# Reshaping a minibinder for an EthD domain-containing protein

The target is an EthD domain-containing protein from Sphingopyxis macrogoltabida.

Target sequence: MPNERGTVVIVSKLIVLSNPVEGKEDEFNKWYDQQHVPDIMRVPGVVGAQRFRGGAGTKSGVGSFRYLAIFDIESPEPGLVVDEIMRRSGTDEMPRSDAISSTRFAMLYEPIGNRLEKA

Starting minibinder: MLGPYRIEEESDRKGSLRILVTYTDPDDGSSAKAYVDFDPDGELVSIIQSNLDGASFIDTFGEDLDLDNLDLDPIARELVEIALERFRSR

A model of the two together, with the target as the first chain:
């Protein structure tokens, strides 16, 4: 975990919440998997990605999101990685799909404490 | 109330415009940003905004984007209004 070059490497998580447009969930997932994740993974400092869907009964709407994406960020300044994702969003480097609902939220979390694994 | 802002513009070949407004806190160097996008017809189509902590952003986009319906904190709203004023004065 500690970097080998004398700089502390922060392993952070970018949590992204979003919804498909009603009736376009298959197109949303295709775009997300085939276009959006690769575009974000090209941003320097993004080192991993995993997508999740809410369980049965989760629905889209105000304050509710059916889809979660978690991006792993390794950077001494993870805020700058998020800044670059912001800058690219909506450009040719990171185009949007008509299938994503009009609002999404992204939140950066830094680790506190050690990762624990069951022995 | 907020201090000096940095305003940047970027346009593409098709006539779309992005206005970036950045506020930087003079005490600790943290910043908040808003990217405000207009299509070639001058219609507002996207707002991406962050808080001073720089750790979070909200991306809102699509046709009929309505600022009155957005839940923007005061800093984010001020940055967006600055971008709108810059656009109107072009």
């Amino acid at each position: 975990m500690p970097n080998e070059r004398g700089t502390v490497v922060i392993v952070s998580k970018l949590i992204v919440l979003s919804n498909p447009v009603e009736g376009k969930e298959d197109e949303f997932n295709k775009w997300y998997d085939q276009q959006h994740v690769p575009d974000i993974m090209r941003v320097p400092g993004v080192v991993g990605a995993q997508r999740f869907r809410g369980g049965a009964g989760t629905k889209s709407g105000v304050g509710s999101f059916r889809y979660l994406a978690i991006f792993d960020i390794e950077s001494p300044e993870p805020g700058l990685v998020v800044d670059e994702i912001m800058r690219r969003s909506g450009t040719d480097e990171m185009p949007r799909s008509d299938a994503i609902s009009s609002t999404r939220f992204a939140m950066l979390y830094e680790p506190i404490g050690n990762r624990l694994e069951k022995a | 109330m907020l201090g000096p802002y940095r305003i940047e513009e970027e346009s593409d070949r098709k006539g779309s415009l992005r206005i970036l407004v950045t506020y930087t806190d003079p005490d600790d160097g943290s910043s908040a940003k808003a990217y405000v996008d207009f299509d070639p017809d001058g219609e507002l189509v996207s707002i991406i905004q962050s808080n001073l902590d720089g750790a979070s952003f909200i991306d809102t986009f699509g046709e009929d984007l309505d600022l009155d319906n957005l839940d923007l904190d005061p800093i984010a709203r001020e940055l967006v209004e600055i971008a709108l004023e810059r656009f109107r004065s072009r």

Every structure and binding effect here is a computed prediction, not something measured at the bench.

## 1. I48V, S50R and F61I

The first mutant ranks worse than the starting design, our initial template. The binder's Phe61, on strand 5, lies against target Arg96, Ile100, Ser101 and Ser102, whereas Ile61 finds no lasting partner. On strand 4, Val48 keeps target Met86 but loses Ser89. These losses probably outweigh Arg50's new salt bridge to target Asp83.

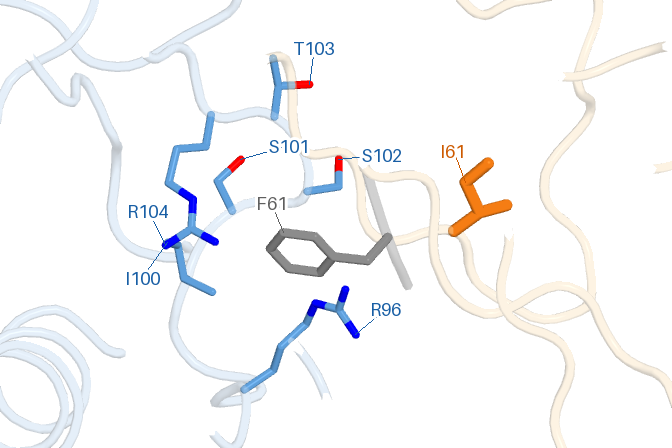
F61I near target Arg96 and Ile100 to Arg104, with the old side chain gray, the new one orange and target residues blue. In every panel, a dashed line is a polar contact in that particular model; the text follows the consensus of the predictions, so the two can differ.

## 2. Y35H, S50I and F61L

Computed binding goes down sharply. In the template, Tyr35 on strand 3 covers target Met86 and Arg87, and Ser50 also meets Met86. The mutant cannot be placed reliably, so its contacts are unknown, though shrinking both aromatic side chains may remove too much surface.

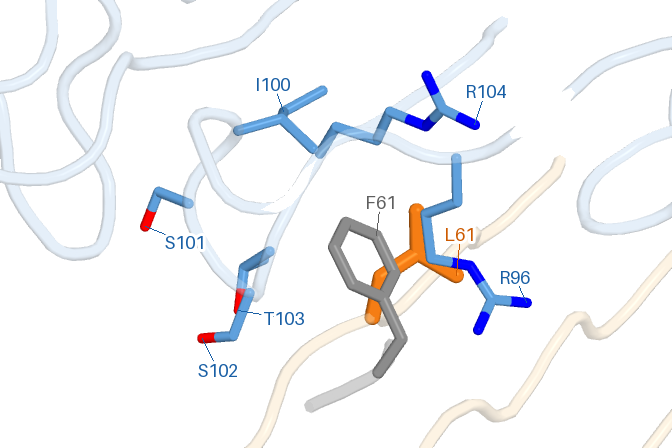
F61L beside target Arg96 and Ile100 to Arg104.

## 3. R18Q and D59H

This pair is predicted to diminish binding. The binder's Asp59 forms salt bridges with target Arg96 and Arg104 and a backbone hydrogen bond with Arg104. His59 gives these up for target Thr103, and the binder shifts. On strand 2, Gln18 keeps Arg18's hydrogen bond to the target backbone at Arg87, but not at Ser89. Removing an acid from between arginines is the likelier cost.

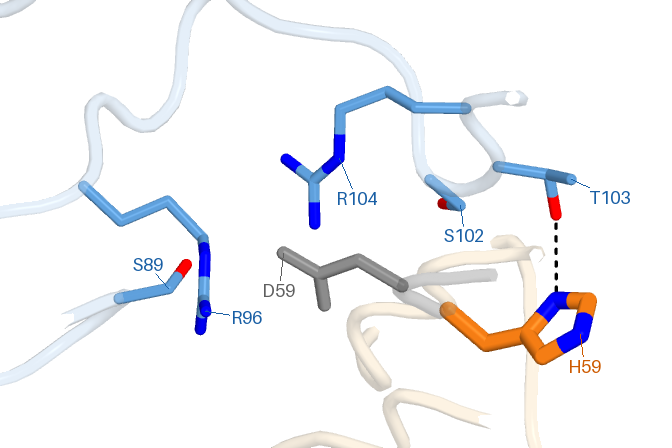
D59H with target Ser89, Arg96, Thr103 and Arg104.

## 4. K33R and I48Y

The result is a large predicted loss. The template's Lys33, on strand 3, pairs with target Asp83, while Ile48 sits against Met86 and Ser89. Arginine preserves the charge, but tyrosine may be too bulky. With no dependable model of the complex, that remains a guess.

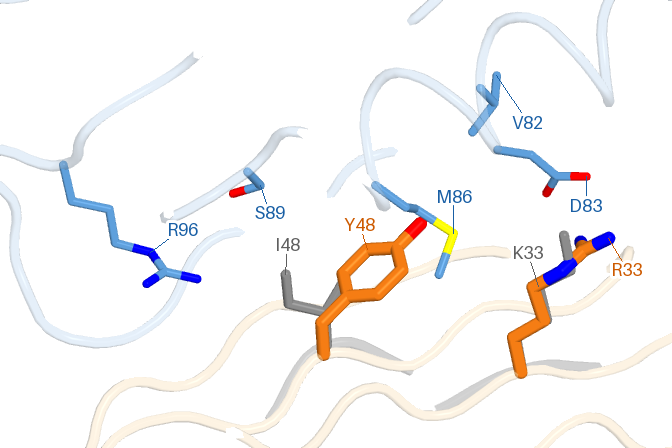
I48Y and K33R, laid onto the earlier pose, near target Asp83, Met86 and Ser89.

## 5. A55D and F61Q

This mutant ranks better and becomes the template. Gln61 retains the backbone bond to target Ser102 and contact with Ile100, and adds hydrogen bonds to Arg96 and the backbone of Ser97. An amide plausibly suits this largely polar target loop better than a phenyl ring. Asp55, in a binder loop, meets target Leu108 just as alanine does, so the contacts don't reveal its share.

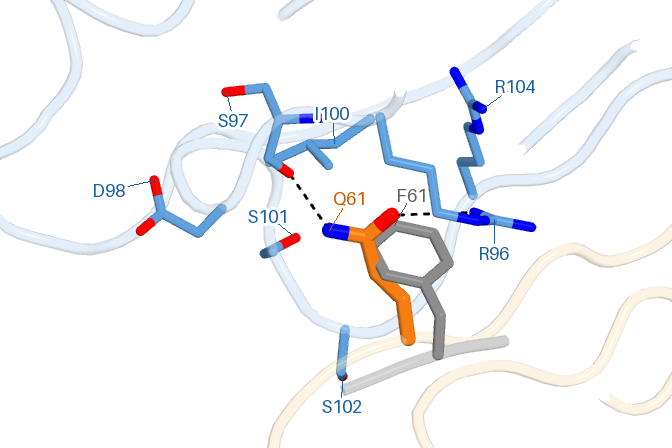
F61Q among target Arg96, Ser97, Ile100 and Ser102.

## 6. K33G, S46H and D55T

Computed binding falls steeply. Gly33 has no side chain to pair with target Asp83, and Thr55 keeps only its backbone bond to target Leu108. His46, on strand 4, bonds to target Arg96 as serine does, but the binder's Asp59 and Gln61 lose their polar links to that arginine while Asp37 gains one. The damage may come from several places.

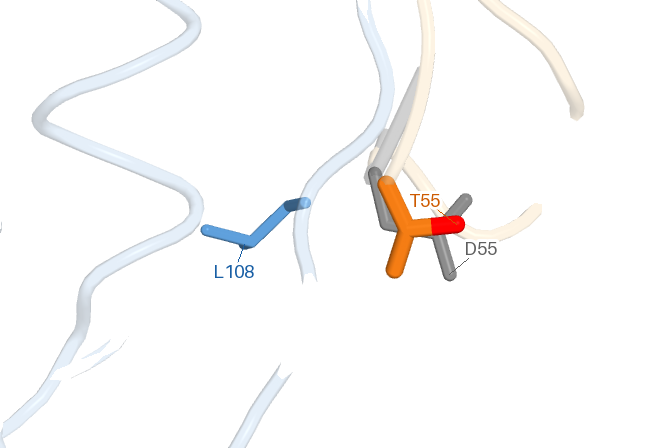
D55T next to target Leu108.

## 7. S46W and G54H

The mutant ranks far worse. Trp46 leans on target Arg96 without serine's hydrogen bond, and the binder's Asp59 and Gln61 again lose their bonds to it. A large ring here may disturb the arginine. Replacing the loop's Gly54 with histidine adds contact with target Gly79 and Asp83, but sacrifices backbone flexibility.

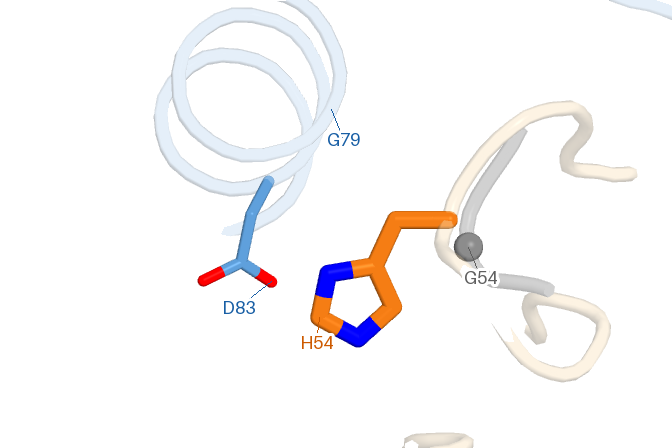
G54H facing target Gly79 and Asp83.

## 8. R18N, I58L and Q61N

These replacements bring a heavy predicted loss, and no trustworthy binding arrangement emerges. The shorter asparagines might not reach the target backbone as Arg18 and Gln61 do. Leucine also changes the shape of binder residue 58, which rests against target Phe105 in the template.

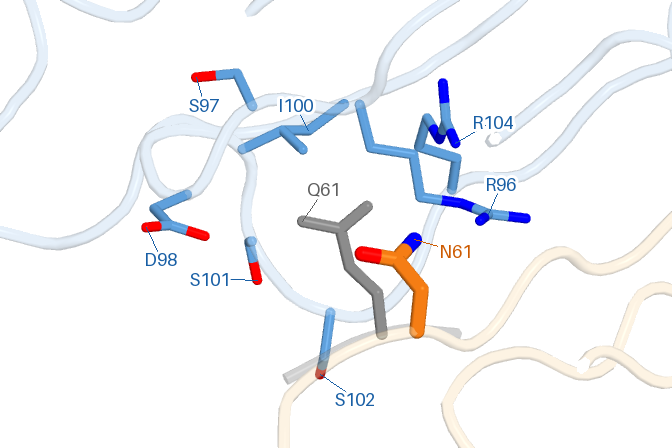
Q61N near target Arg96, Ser97, Ile100 and Ser102.

## 9. Y35E and D55N

Computed binding goes down a long way. Glu35 still touches target Met86 but loses Arg87, while Asn55 keeps the backbone bond to target Leu108 without nestling against it. A charged carboxylate is probably a poor substitute for a ring over methionine, though neither replacement is tested alone.

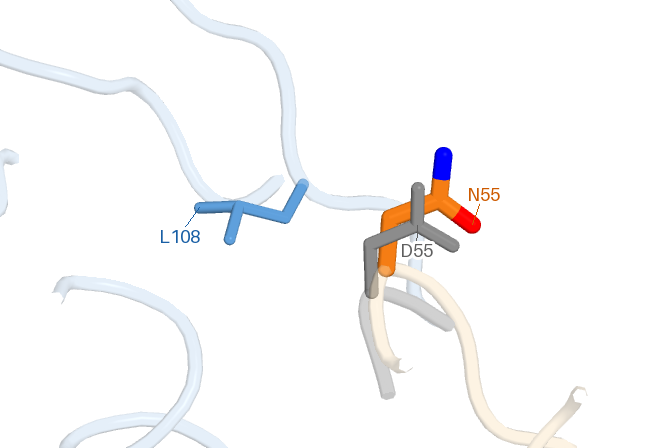
D55N alongside target Leu108.

## 10. S46A and D59E

The pair is predicted to boost binding, and both replacements enter the template. Glu59 keeps the salt bridges to target Arg96 and Arg104 and, perhaps through its extra length, hydrogen bonds to Ser89, which the template's Asp59 does not. Ala46 touches Arg96 without bonding to it, and Gln61 also loses its bond there. Meanwhile, binder Asp37 pairs with Arg96, and Thr60 bonds to target Thr103. Arg96 seems well served by acidic partners.

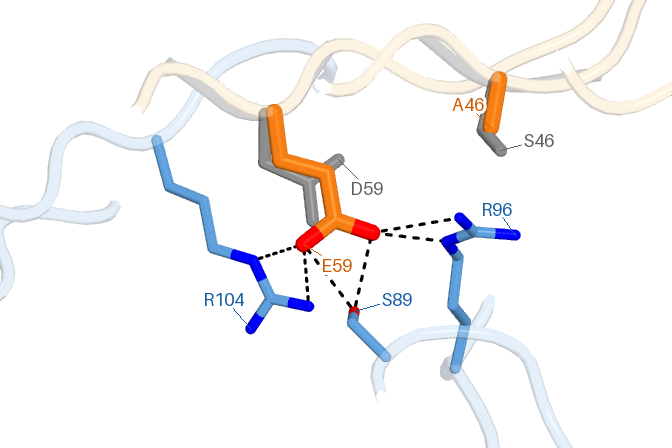
D59E and S46A with target Ser89, Arg96 and Arg104.

## 11. Y35V and S50Q

This mutant ranks worse. Val35 only grazes target Met86 and loses Arg87, while Gln50 stays on Met86 and adds a hydrogen bond to Asp83. That bond apparently cannot make up for the tyrosine's broad cover of the target helix.

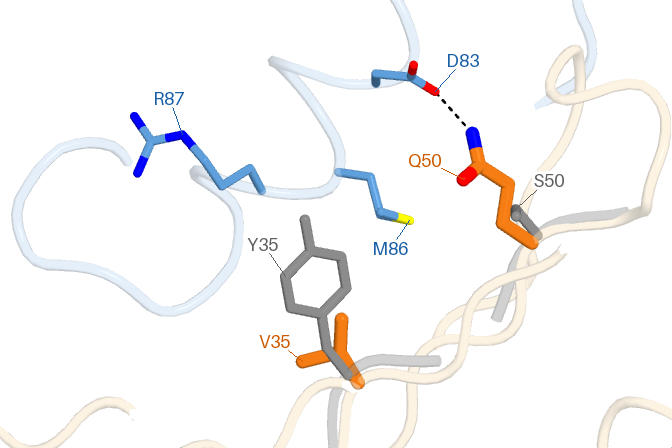
S50Q and Y35V opposite target Asp83, Met86 and Arg87.

## 12. D55N, E59S and Q61D

A large predicted loss follows. Ser59 preserves the backbone bond to target Arg104 but drops the salt bridges and the bond to Ser89. Asp61 supplies its own bridge to target Arg96 while losing the Ser97 backbone, and Asn55 keeps its contacts with target Leu108. Moving the negative charge along the strand does not appear to replace Glu59.

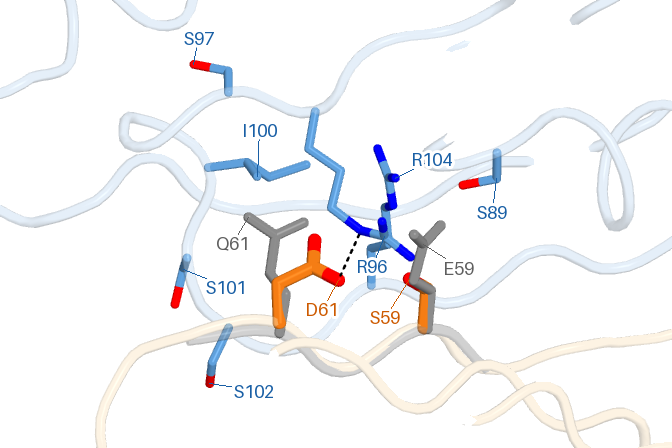
Q61D and E59S with target Ser89, Arg96, Ser97 and Arg104.

## 13. D37E, G54E and E59S

Computed binding goes down. Glu37, on strand 3, maintains the bridge to target Arg96, and Glu54 finds no consistent partner. Ser59 again forfeits its links to target Ser89 and the arginine charges, the most evident explanation.

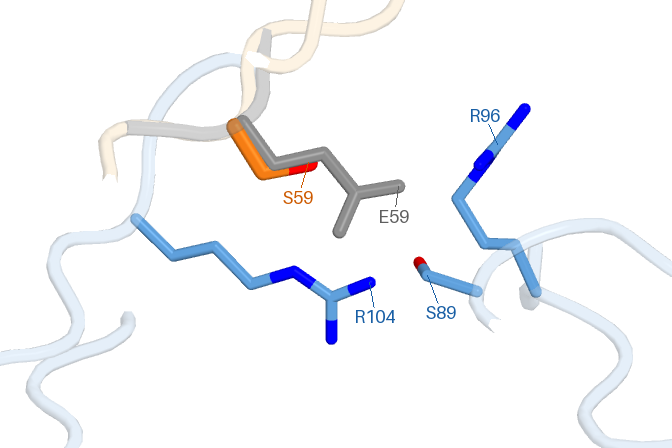
E59S near target Ser89, Arg96 and Arg104.

## 14. D37N, G54N and Q61L

The combination is predicted to diminish binding greatly. Neutral Asn37 cannot form a salt bridge with target Arg96, and Asn54 merely brushes the target helix. Leu61 touches Arg96 and Ser102, but its side chain cannot bond to the Ser97 backbone. Binder Thr60 also loses target Ser102 and Thr103. Greasy contact seems a poor trade for these polar links.

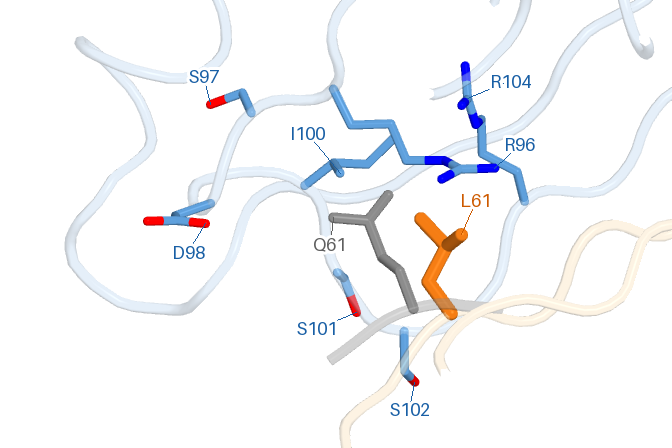
Q61L beside target Arg96, Ser97 and Ser102.

## 15. I58E and Q61W

The mutant ranks worse. Trp61 spreads across target Arg96 and Ile100 to Arg104, and Glu58 adds Thr103 to its contact with Phe105. However, the bond to the target's Ser97 backbone disappears, as does binder Asp37's salt bridge, which may matter more than the added surface.

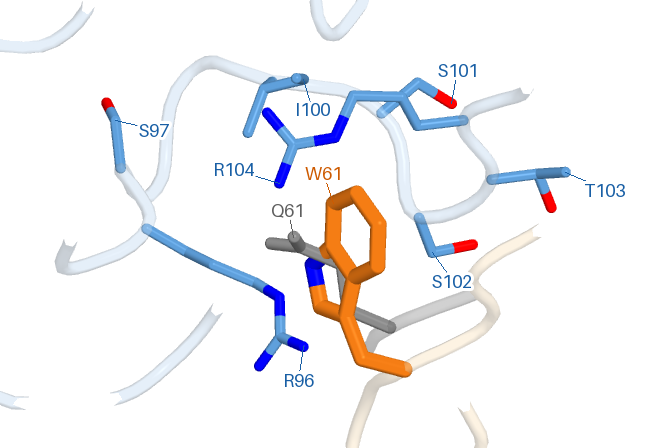
Q61W with target Arg96, Ser97 and Ile100 to Arg104.

## 16. K33R, F57L and E59Y

Computed binding drops sharply, and the binder's position becomes uncertain. The template's Phe57, on strand 5, fits against target Val82, Ile85, Met86 and Ala106. Leucine may underfill that hydrophobic patch, while Tyr59 removes the charge facing the target arginines. Arg33's effect cannot be separated out.

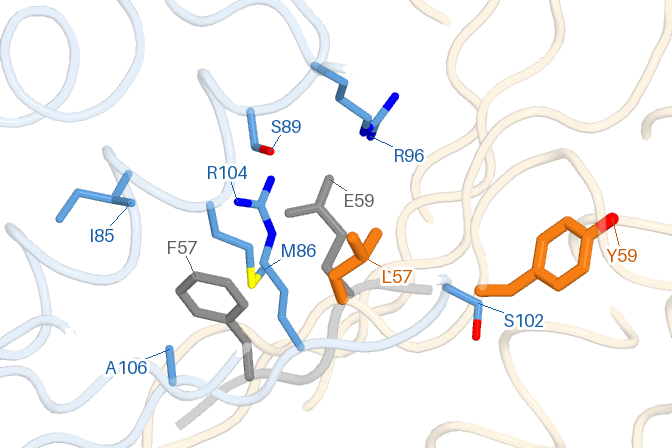
F57L and E59Y, laid onto the earlier pose, near target Ile85, Met86, Arg96, Arg104 and Ala106.

## 17. K33Y, D55Y and Q61W

These aromatic replacements give a predicted loss. Tyr33 trades the salt bridge to target Asp83 for a hydrogen bond and contact with Asp83 and Met86. Tyr55 holds target Leu108 only through the backbone. Trp61 again loses the bond to target Ser97, and binder Asp37's bridge again vanishes, suggesting that the big ring interferes around Arg96.

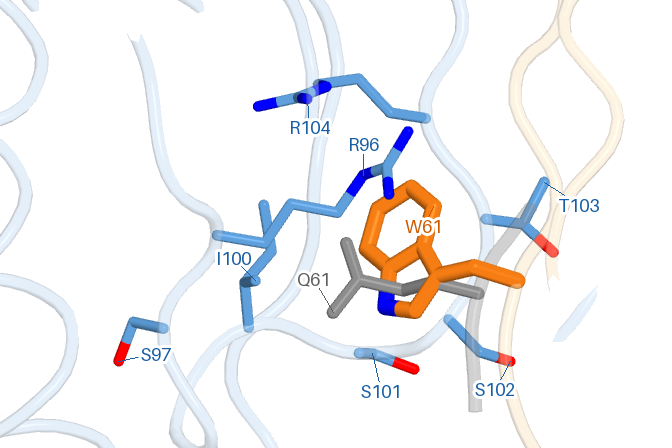
Q61W against target Arg96 and Ile100 to Arg104.

## 18. S50I and T60H

This mutant ranks far worse. Ile50 makes only glancing contact with target Met86, and His60, on strand 5, keeps the bond to target Thr103 but leaves Ser102. Binder Tyr35, Asp55 and Phe57 lose contact with target Met86, Leu108 and Ile85, respectively. A branched side chain at 50 may unsettle the fit against the helix.

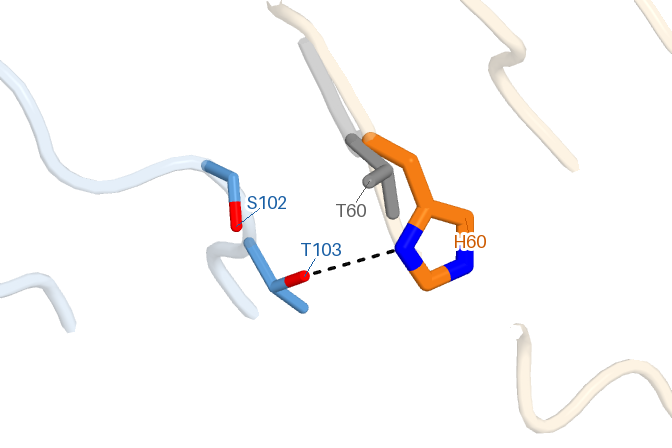
T60H next to target Ser102 and Thr103.

## 19. Q49V, I58T and T60Y

Computed binding goes up, and the replacements are kept. Tyr60 rests against target Thr103, giving up threonine's hydrogen bond and its contact with Ser102. Thr58 loosens its hold on target Phe105, which binder Ser56 now touches. Val49, on strand 4, stays marginal to target Met86. The contacts don't readily explain the gain, though valine and tyrosine both suit strands and might steady the sheet.

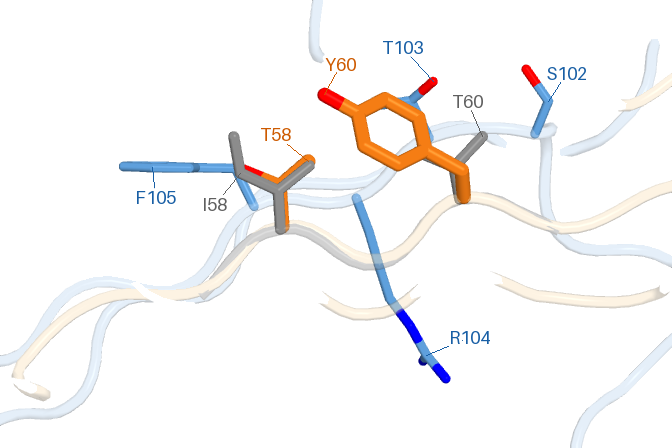
I58T and T60Y along target Ser102 to Phe105.

## What this target wants from a binder

The best design is mutant 19, which ranks far better than the start and has a confidently predicted interface. It carries S46A, Q49V, A55D, I58T, D59E, T60Y and F61Q.

Final sequence: MLGPYRIEEESDRKGSLRILVTYTDPDDGSSAKAYVDFDPDGELVAIIVSNLDGDSFTEYQGEDLDLDNLDLDPIARELVEIALERFRSR

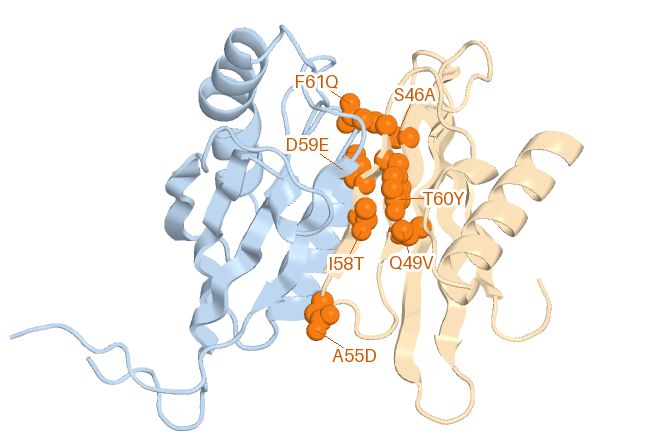
The final complex, with the target pale blue, the binder pale orange and side chains that differ from the start as orange spheres.

The predictions favor a binder that runs alongside the target's exposed strand edge, with backbone hydrogen bonds from binder positions 55, 57, 59 and 61 to target Leu108, Ala106, Arg104 and Ser102. Beside it, binder Phe57 fills a hydrophobic patch, while Tyr35, Ile48 and a small Ser50 surround target Met86.

They also favor matched polar partners: binder Glu59 between target Arg96 and Arg104, an acid at 37 for Arg96, Lys33 for Asp83, Arg18 for the backbone at Arg87 and Ser89, and Gln61 for the Ser97 backbone. A small residue at 46 appears to leave Arg96 room.

Mutants rank worse when they remove those charges, replace the rings at 35 or 57, enlarge 46, 50 or 54, or exchange Gln61 for something shorter or greasier. Since replacements always come in groups, these preferences are inferences, and the best supported are those that recur, such as keeping Tyr35 and an acid at 59.